Scientist: The target is an HTH cro/C1-type domain-containing protein from Oceanospirillaceae, or possibly one domain of it. Our binder is a nanobody, numbered sequentially along its chain.

Target: MQSDNPENACPWNDFESNSQQLDPLVESAIEVRKTLQLTQVKFSRRLGISVRTLRDWEQGRRHPCGAARTLLRCIAKHPDLIS

Starting nanobody: QVQLQESGGGLVQAGGSLRLSCKASGIIVSAYLMTWYRQAPGKERELVALITPKGGTFTVDSVKGRFTISRDNVQNTVYLEMNNLKPEDTAVYYCNAYNLNTAADYWGQGTQVTVSS

Predicted complex (target, then binder):
């Protein structure tokens, strides 16, 4: 259980994660995926995540935390990281 | 039990080189997003470099051309090669392993790098 590391605390509470507030990093990742013309399956494989995780992020059911946020910031600036 | 063991830090003169190692046990490094961060006294922890499960690498602009991240899957170890070190590189360097699917998040204890003029 990893609830006690404050530097990696997720800024979104899963209980308060609703469809009206999509994480801006996830919105940026969706834009990269669509610009590259990749399906969720292909994009998730290139990231090294399951397609379920990507779908949960894109639908707002989960949000990226910890180093996942760092990775998404890098991809927004350097899409070639996942090509 | 998961353990990340950093080594290779120390005291070095400006212009010198160091190679940091992060040896992992209890996980396979190629299944994780592996990241080096650093934290200088009185400053926030900042990204230095990362390597993705697929092997893509990124380094921040302030160390681009001087620092290189790499991974050895046989030794289950991630490296940070640091060349042309400057006093502003003085910090505690931390290895992080993050599972992008499960959100499992592991940190090493840190290794001190001190660059003197």
């Amino acid at each position: 259980m990893q609830s006690d590391n404050p530097e990696n605390a997720c800024p979104w509470n899963d209980f308060e994660s609703n469809s009206q507030q999509l994480d801006p990093l996830v919105e940026s990742a969706i834009e990269v995926r669509k610009t590259l013309q990749l399906t969720q399956v292909k994009f998730s494989r290139r990231l090294g995540i399951s397609v379920r995780t990507l779908r949960d992020w894109e639908q707002g059911r989960r949000h990226p935390c910890g180093a996942a946020r760092t990775l998404l910031r890098c991809i927004a600036k350097h899409p070639d990281l996942i090509s | 039990q998961v353990q990340l063991q950093e080594s290779g830090g120390g005291l070095v003169q400006a212009g010198g080189s160091l190679r940091l190692s992060c040896k992992a046990s209890g996980i396979i490094v190629s299944a994780y997003l592996m990241t080096w961060y650093r934290q200088a006294p009185g400053k926030e922890r900042e990204l230095v470099a990362l390597i993705t499960p697929k092997g893509g690498t990124f380094t921040v602009d302030s160390v681009k051309g001087r620092f290189t991240i790499s991974r050895d899957n046989v030794q289950n170890t991630v490296y940070l090669e640091m060349n042309n070190l400057k006093p502003e590189d003085t910090a505690v360097y931390y290895c992080n392993a993050y599972n992008l699917n499960t959100a499992a998040d592991y940190w090493g204890q840190g290794t001190q790098v001190t660059v003197s003029s």

What is the site like?

Colleague: It spans helices and loops, with hydrophobic residues such as the target's Ile49 and Leu71 near polar ones such as Ser50 and Arg62. All structures and binding effects here come from computation, not measurement. Each mutant is built on the incumbent, the best design so far, and compared with it.

Scientist: Would T35Y+N101R likely compromise the nanobody's hold?

Colleague: Yes, severely, with no reliable binding mode predicted. Thr35 in CDR1 only grazes the target's Ala67, while Asn101 in CDR3 hydrogen-bonds to the target's Ser50, Thr53 and Arg62. Either larger side chain might crowd the interface.

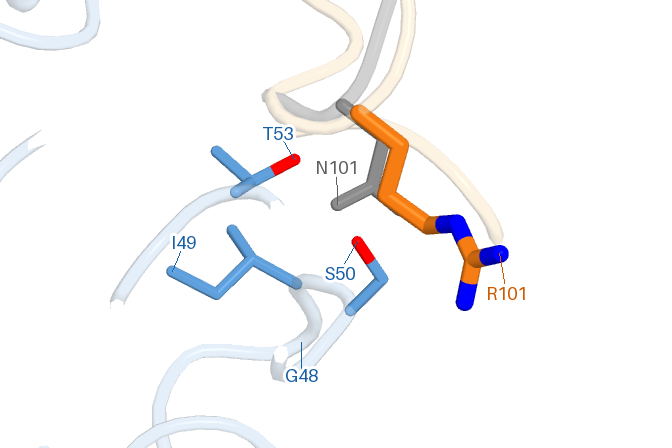
N101R laid onto the earlier pose near target Ile49, Ser50 and Thr53, with the old side chain gray, the new orange and target residues blue. Here and below, any dashes link polar atoms that lie close in one sampled model; the description keeps to bonds found in a majority of the models.

Scientist: Does L33I+Y98S strengthen binding?

Colleague: No, predicted binding gets far weaker, and the pose is uncertain. Leu33 in CDR1 rests against the target's Ala67 and Leu71. Tyr98 in CDR3 covers the target from Cys65 to Ala68 and hydrogen-bonds to the Cys65 backbone. Serine cannot cover that much, but either edit could be responsible.

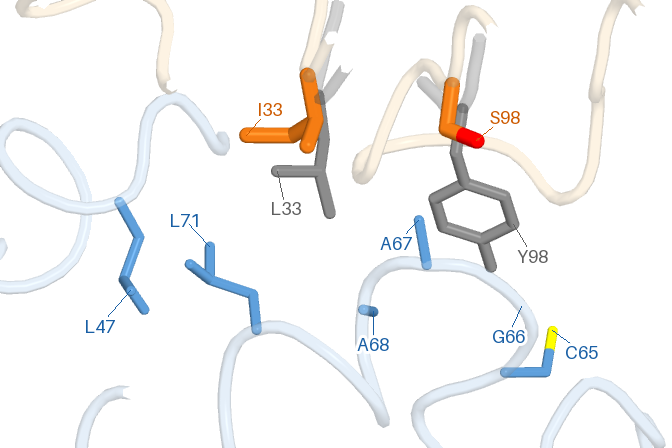
L33I+Y98S near target Cys65, Ala67, Ala68 and Leu71.

Scientist: Does L33I alone weaken or strengthen binding?

Colleague: It weakens predicted binding sharply, again without a dependable pose. Isoleucine is as large and hydrophobic as leucine but branches nearer the backbone, so shape probably matters beside the target's Ala67 and Leu71.

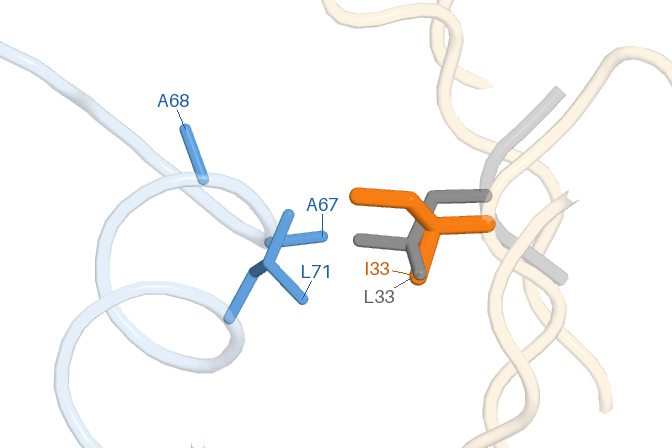
L33I near target Ala67, Ala68 and Leu71.

Scientist: Would L33W+A103T hurt how the nanobody sticks?

Colleague: Yes, it's predicted to hurt badly, leaving no credible placement. Ala103 in CDR3 has no steady contact to lose. I suspect tryptophan is too bulky for Leu33's place, though the pair doesn't isolate that.

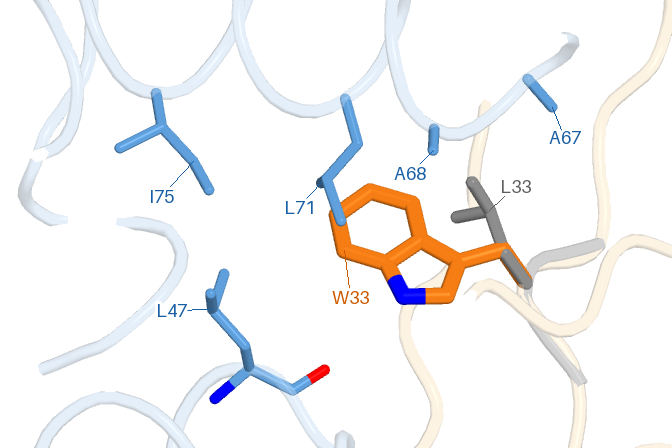
L33W laid onto the earlier pose near target Ala67, Leu71 and Ile75.

Scientist: Would F58Y+N101D compromise the hold?

Colleague: Unlikely; it would probably tighten, and this becomes the incumbent. Tyr58 in CDR2 keeps phenylalanine's contacts with the target's Cys74, His78 and Leu81. Asp101 keeps asparagine's hydrogen bonds and also nestles against the target's Ser50. A carboxylate may suit these hydroxyl-bearing neighbours, but neither edit can claim the credit alone.

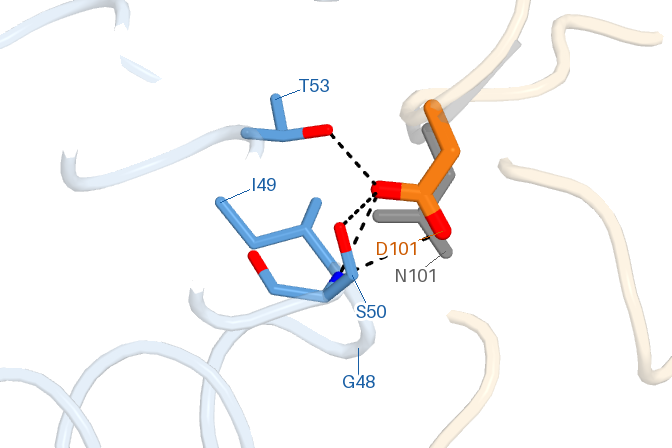
N101D near target Ile49, Ser50 and Thr53.

Scientist: Does A103E strengthen binding?

Colleague: Yes, predicted binding strengthens, so we carry it forward. Alanine merely brushes the target's Cys65, whereas glutamate reaches the target's Arg62 and forms a salt bridge. Pairing those opposite charges plausibly explains the gain.

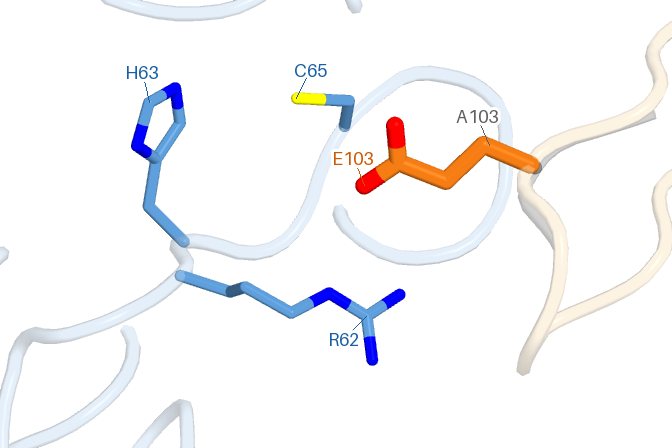
A103E near target Arg62, His63 and Cys65.

Scientist: Does L100F weaken or strengthen binding?

Colleague: It weakens it greatly in the prediction. Leu100 in CDR3 sits among the target's Ile49, Ala68 and Leu71. Phenylalanine keeps these and reaches the target's Trp57. Binder Thr52 gains contact with Leu71, but binder Leu33 loses it, and binder Leu50 leaves the target's Leu81. The larger ring seems to unsettle its neighbours.

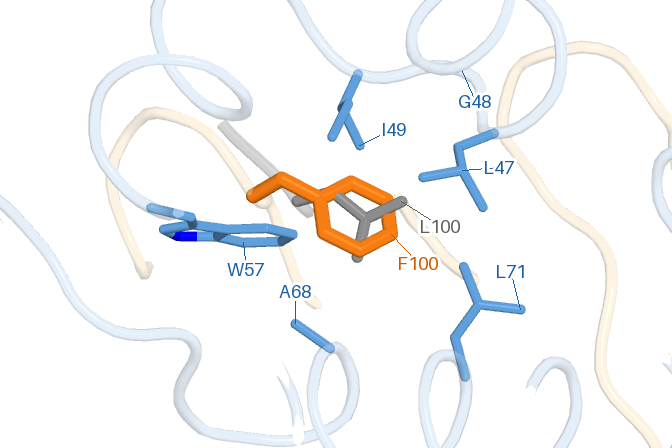
L100F near target Ile49, Trp57, Ala68 and Leu71.

Scientist: Would G56M+Y98K hurt?

Colleague: Yes, a large loss is predicted. Gly56 in CDR2 skims the target's Leu81; methionine instead skims Leu71 and Ile75. Lys98 gives up tyrosine's hydrogen bond and broad coverage, the likelier cause. Binder Asp61 gains a salt bridge to the target's Lys77, but binder Tyr37, Leu50 and Leu100 lose contacts.

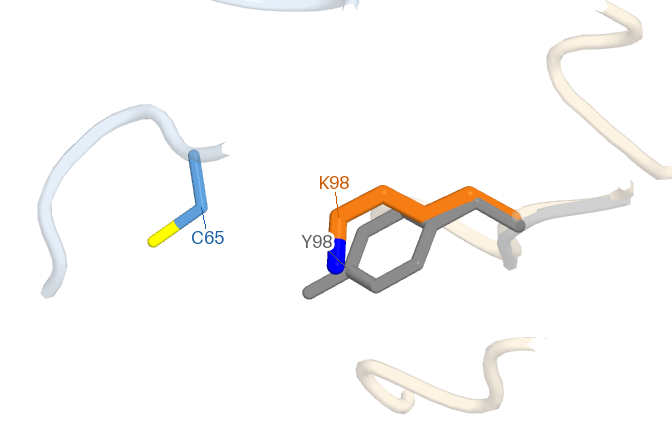
Y98K near target Cys65, with the old binder laid onto the new pose.

Scientist: Would K54R compromise the hold?

Colleague: Unlikely; it probably stays the same, and the incumbent stands. Lys54 in CDR2 lies against the target's Arg45 and Gly48. Arginine leans on the target's Arg46 instead, with its charge close to Arg45. Both put a positive charge beside a positive patch, which may be why little changes.

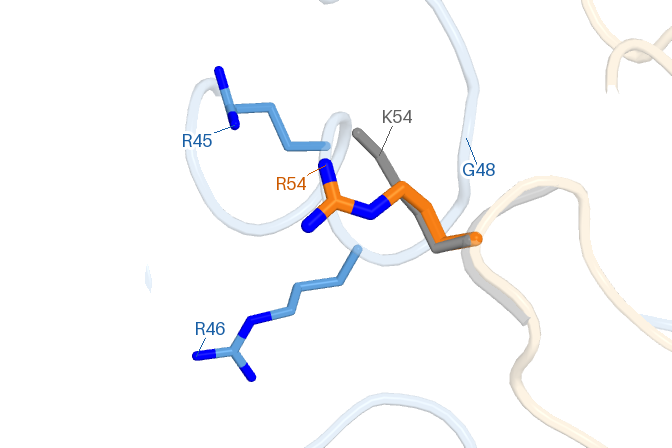
K54R near target Arg45, Arg46 and Gly48.

Scientist: Does Y58S strengthen binding?

Colleague: No, predicted binding falls steeply, with no trustworthy pose. Serine keeps a hydroxyl but lacks the ring that meets the target's Cys74, His78 and Leu81. Phenylalanine also makes those contacts, so the ring appears to be what counts.

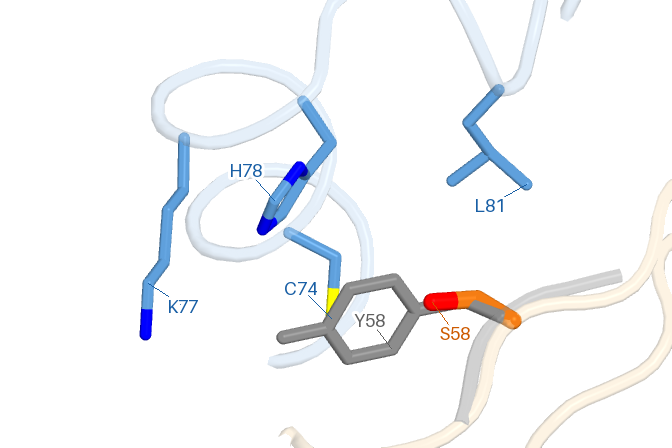
Y58S laid onto the earlier pose near target Cys74, His78 and Leu81.

Scientist: Does L50H weaken or strengthen binding?

Colleague: It's predicted to weaken it drastically, and the placement becomes unreliable. Leu50 in CDR2 touches the target's Leu71 and Leu81. A flat, polar histidine is presumably a poor partner for those leucines.

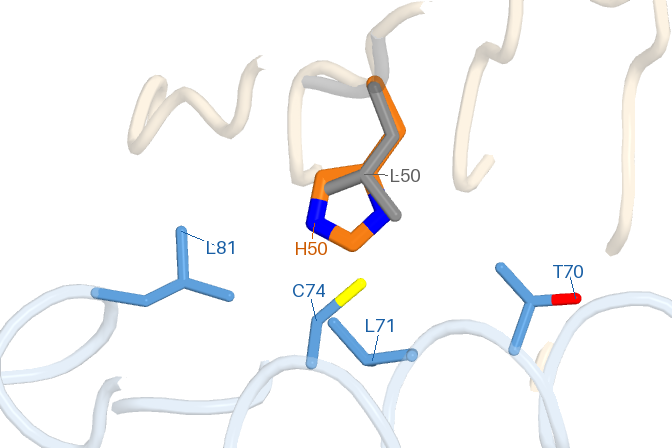
L50H laid onto the earlier pose near target Leu71, Cys74 and Leu81.

Scientist: Would L50K+D101E hurt?

Colleague: Yes, it's expected to hurt badly, with no convincing complex. Lysine would bring charge to that same hydrophobic patch, and glutamate's extra carbon might misalign Asp101's hydrogen bonds. Either could explain it.

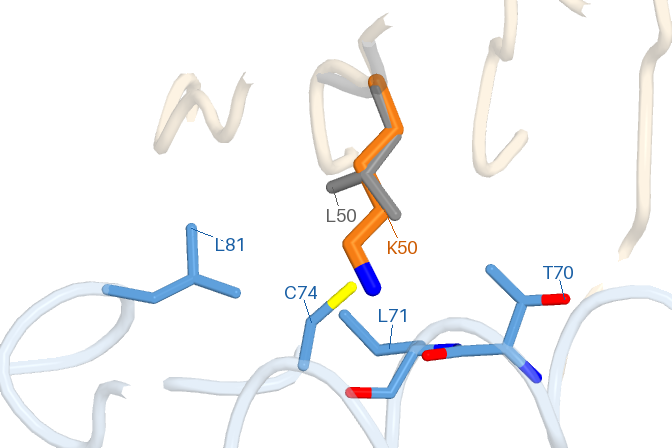
L50K laid onto the earlier pose near target Leu71, Cys74 and Leu81.

Scientist: Would G56V compromise the hold?

Colleague: Unlikely; the predicted hold is about the same, so Gly56 stays. Valine turns a glancing contact with the target's Leu81 into a firm one, but binder Leu50 loses its own contact there. It looks like an even trade.

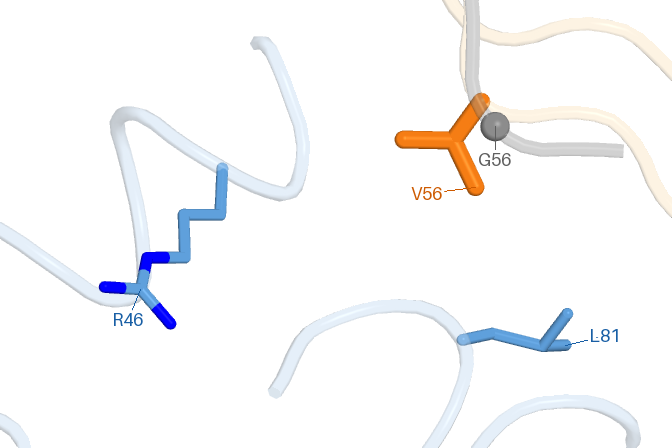
G56V near target Arg46 and Leu81.

Scientist: Does K54G strengthen binding?

Colleague: Yes, predicted binding strengthens, giving a new incumbent. Lysine's contacts go, but the Gly54 backbone hydrogen-bonds to the backbone of the target's Leu47, and binder Thr52 settles against the target's Leu47 and Leu71. Shedding a long, positive side chain probably lets CDR2 approach more closely. The gain comes although binder Tyr37, Leu50 and Tyr98 give up some contact.

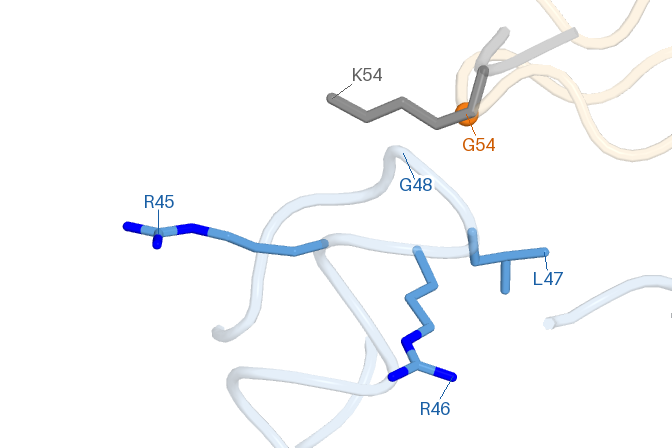
K54G near target Arg45, Arg46, Leu47 and Gly48.

Scientist: Does Y98R weaken or strengthen binding?

Colleague: It weakens it greatly in the prediction. Arginine still hydrogen-bonds to the target's Cys65 backbone but no longer covers Gly66, Ala67 and Ala68. Binder Thr52 and Gly54 also leave the target's Leu47, and binder Leu100 leaves Leu71. The hydrogen bond apparently isn't enough without a ring lying over those small residues.

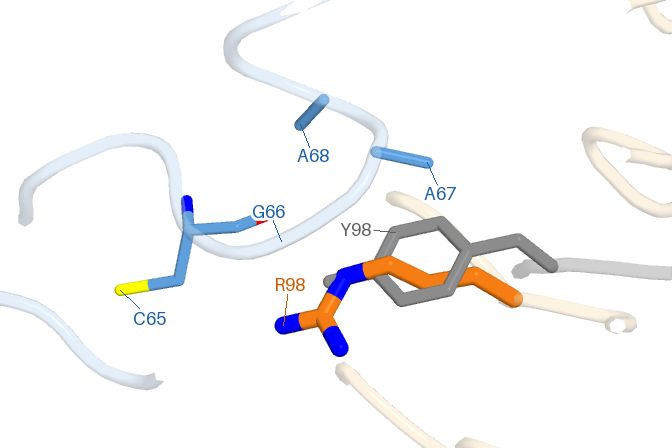
Y98R near target Cys65, Gly66, Ala67 and Ala68.

Scientist: Would Y98I+E103S hurt?

Colleague: Yes, it's predicted to hurt a great deal. Of tyrosine's target partners, isoleucine keeps only Ala67. Ser103 drops the negative charge and just grazes the target's Cys65. Binder Thr52 and Gly54 lose their contacts too. Losing the ring is a plausible cause, but both edits may contribute.

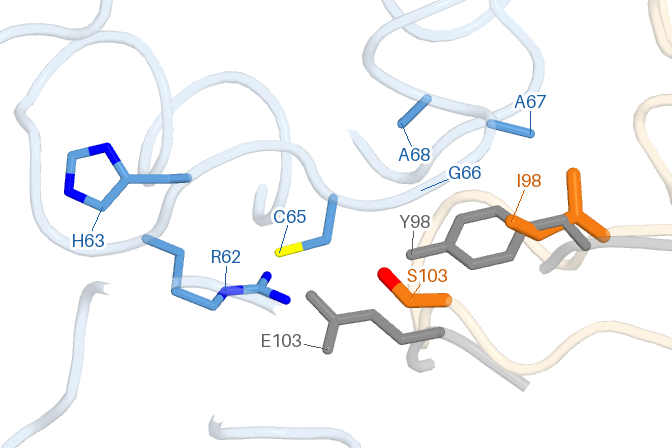
Y98I+E103S near target Arg62, His63, Cys65 and Ala67.

Scientist: Would E103F compromise the hold?

Colleague: Yes, severely, by the prediction. In this incumbent Glu103 only brushes the target's Arg62, His63 and Cys65, and phenylalanine brushes Arg62, so local contacts explain little. Longer-range attraction to Arg62 may still matter. CDR2 again loses touch with the target's Leu47.

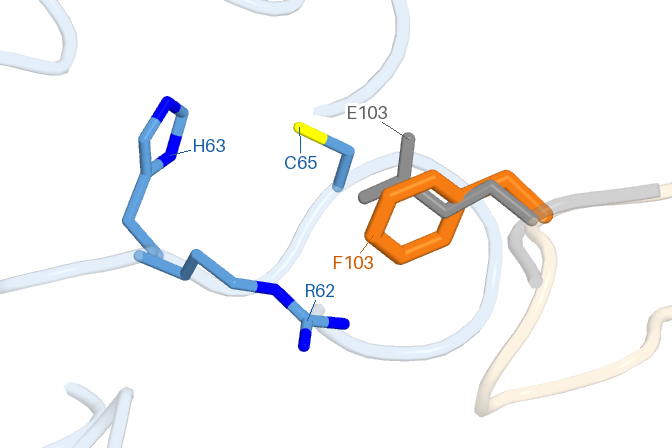
E103F near target Arg62, His63 and Cys65.

Scientist: Does L33I strengthen binding on this incumbent?

Colleague: No, predicted binding gets far weaker. Isoleucine keeps the target's Ala67 and Leu71, binder Tyr37 gains hydrogen bonds to the target's Asn8 and Thr70, and binder Tyr98 regains its fit against Cys65. But binder Thr52 and Gly54 lose their contacts, suggesting that the different branching shifts the nanobody's seating.

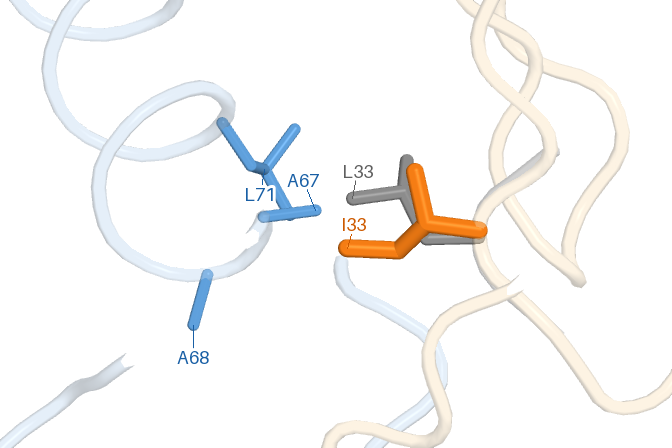
L33I near target Ala67, Ala68 and Leu71.

Scientist: Does T57S+L100F weaken or strengthen binding?

Colleague: A large weakening is predicted. Position 57 in CDR2 only skims the target's Leu81 either way. Phe100 adds contact with the target's Trp57 and a backbone hydrogen bond to Arg62, but binder Thr52 leaves the target's Leu47 and binder Asp101 leaves Ile49. Given the earlier loss with L100F alone, crowding by the ring is the likelier cause.

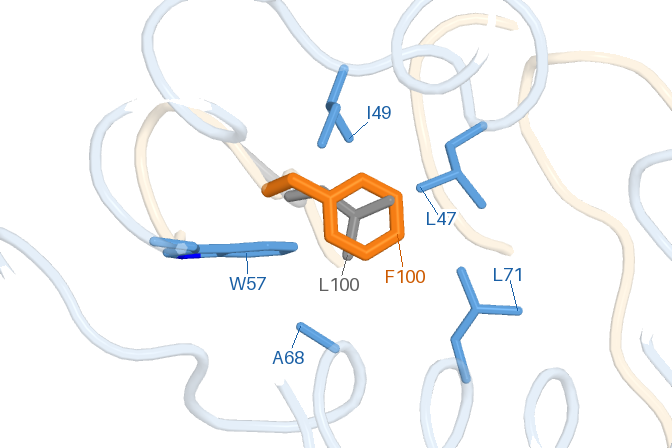
L100F near target Ile49, Trp57, Ala68 and Leu71.

Scientist: Which design is best overall?

Colleague: The one carrying K54G+F58Y+N101D+A103E. It is predicted to bind far better than the start, with a confidently modelled interface.

Final nanobody: QVQLQESGGGLVQAGGSLRLSCKASGIIVSAYLMTWYRQAPGKERELVALITPGGGTYTVDSVKGRFTISRDNVQNTVYLEMNNLKPEDTAVYYCNAYNLDTEADYWGQGTQVTVSS

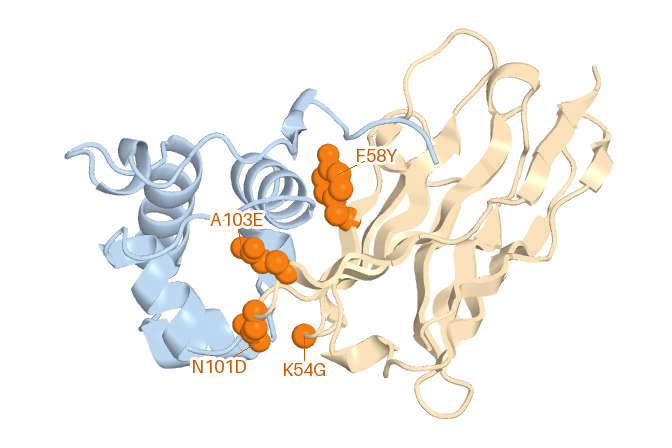
The whole final complex, with the target pale blue, the binder pale orange and side chains that differ from the start as orange spheres.

Scientist: So what does this target want from a binder?

Colleague: The predictions favor leucines at binder positions 33, 50 and 100, gathered around the target's Leu71. They favor aromatic rings at the flanks: Tyr98 over the target's Gly66 to Ala68, and Tyr58 against its Cys74, His78 and Leu81. Position 101 suits a short hydrogen-bonding side chain, aspartate in the best design, facing the target's Ser50 and Thr53. Glutamate is favored at 103, near the target's Arg62, and glycine at 54, where the backbone can meet the target's Leu47.

They argue against isoleucine at 33, extra bulk at 100, polar side chains at 50, removing the ring at 58 or 98, and positive charge at 54. An added contact is no assurance of better predicted binding when neighbouring residues lose theirs.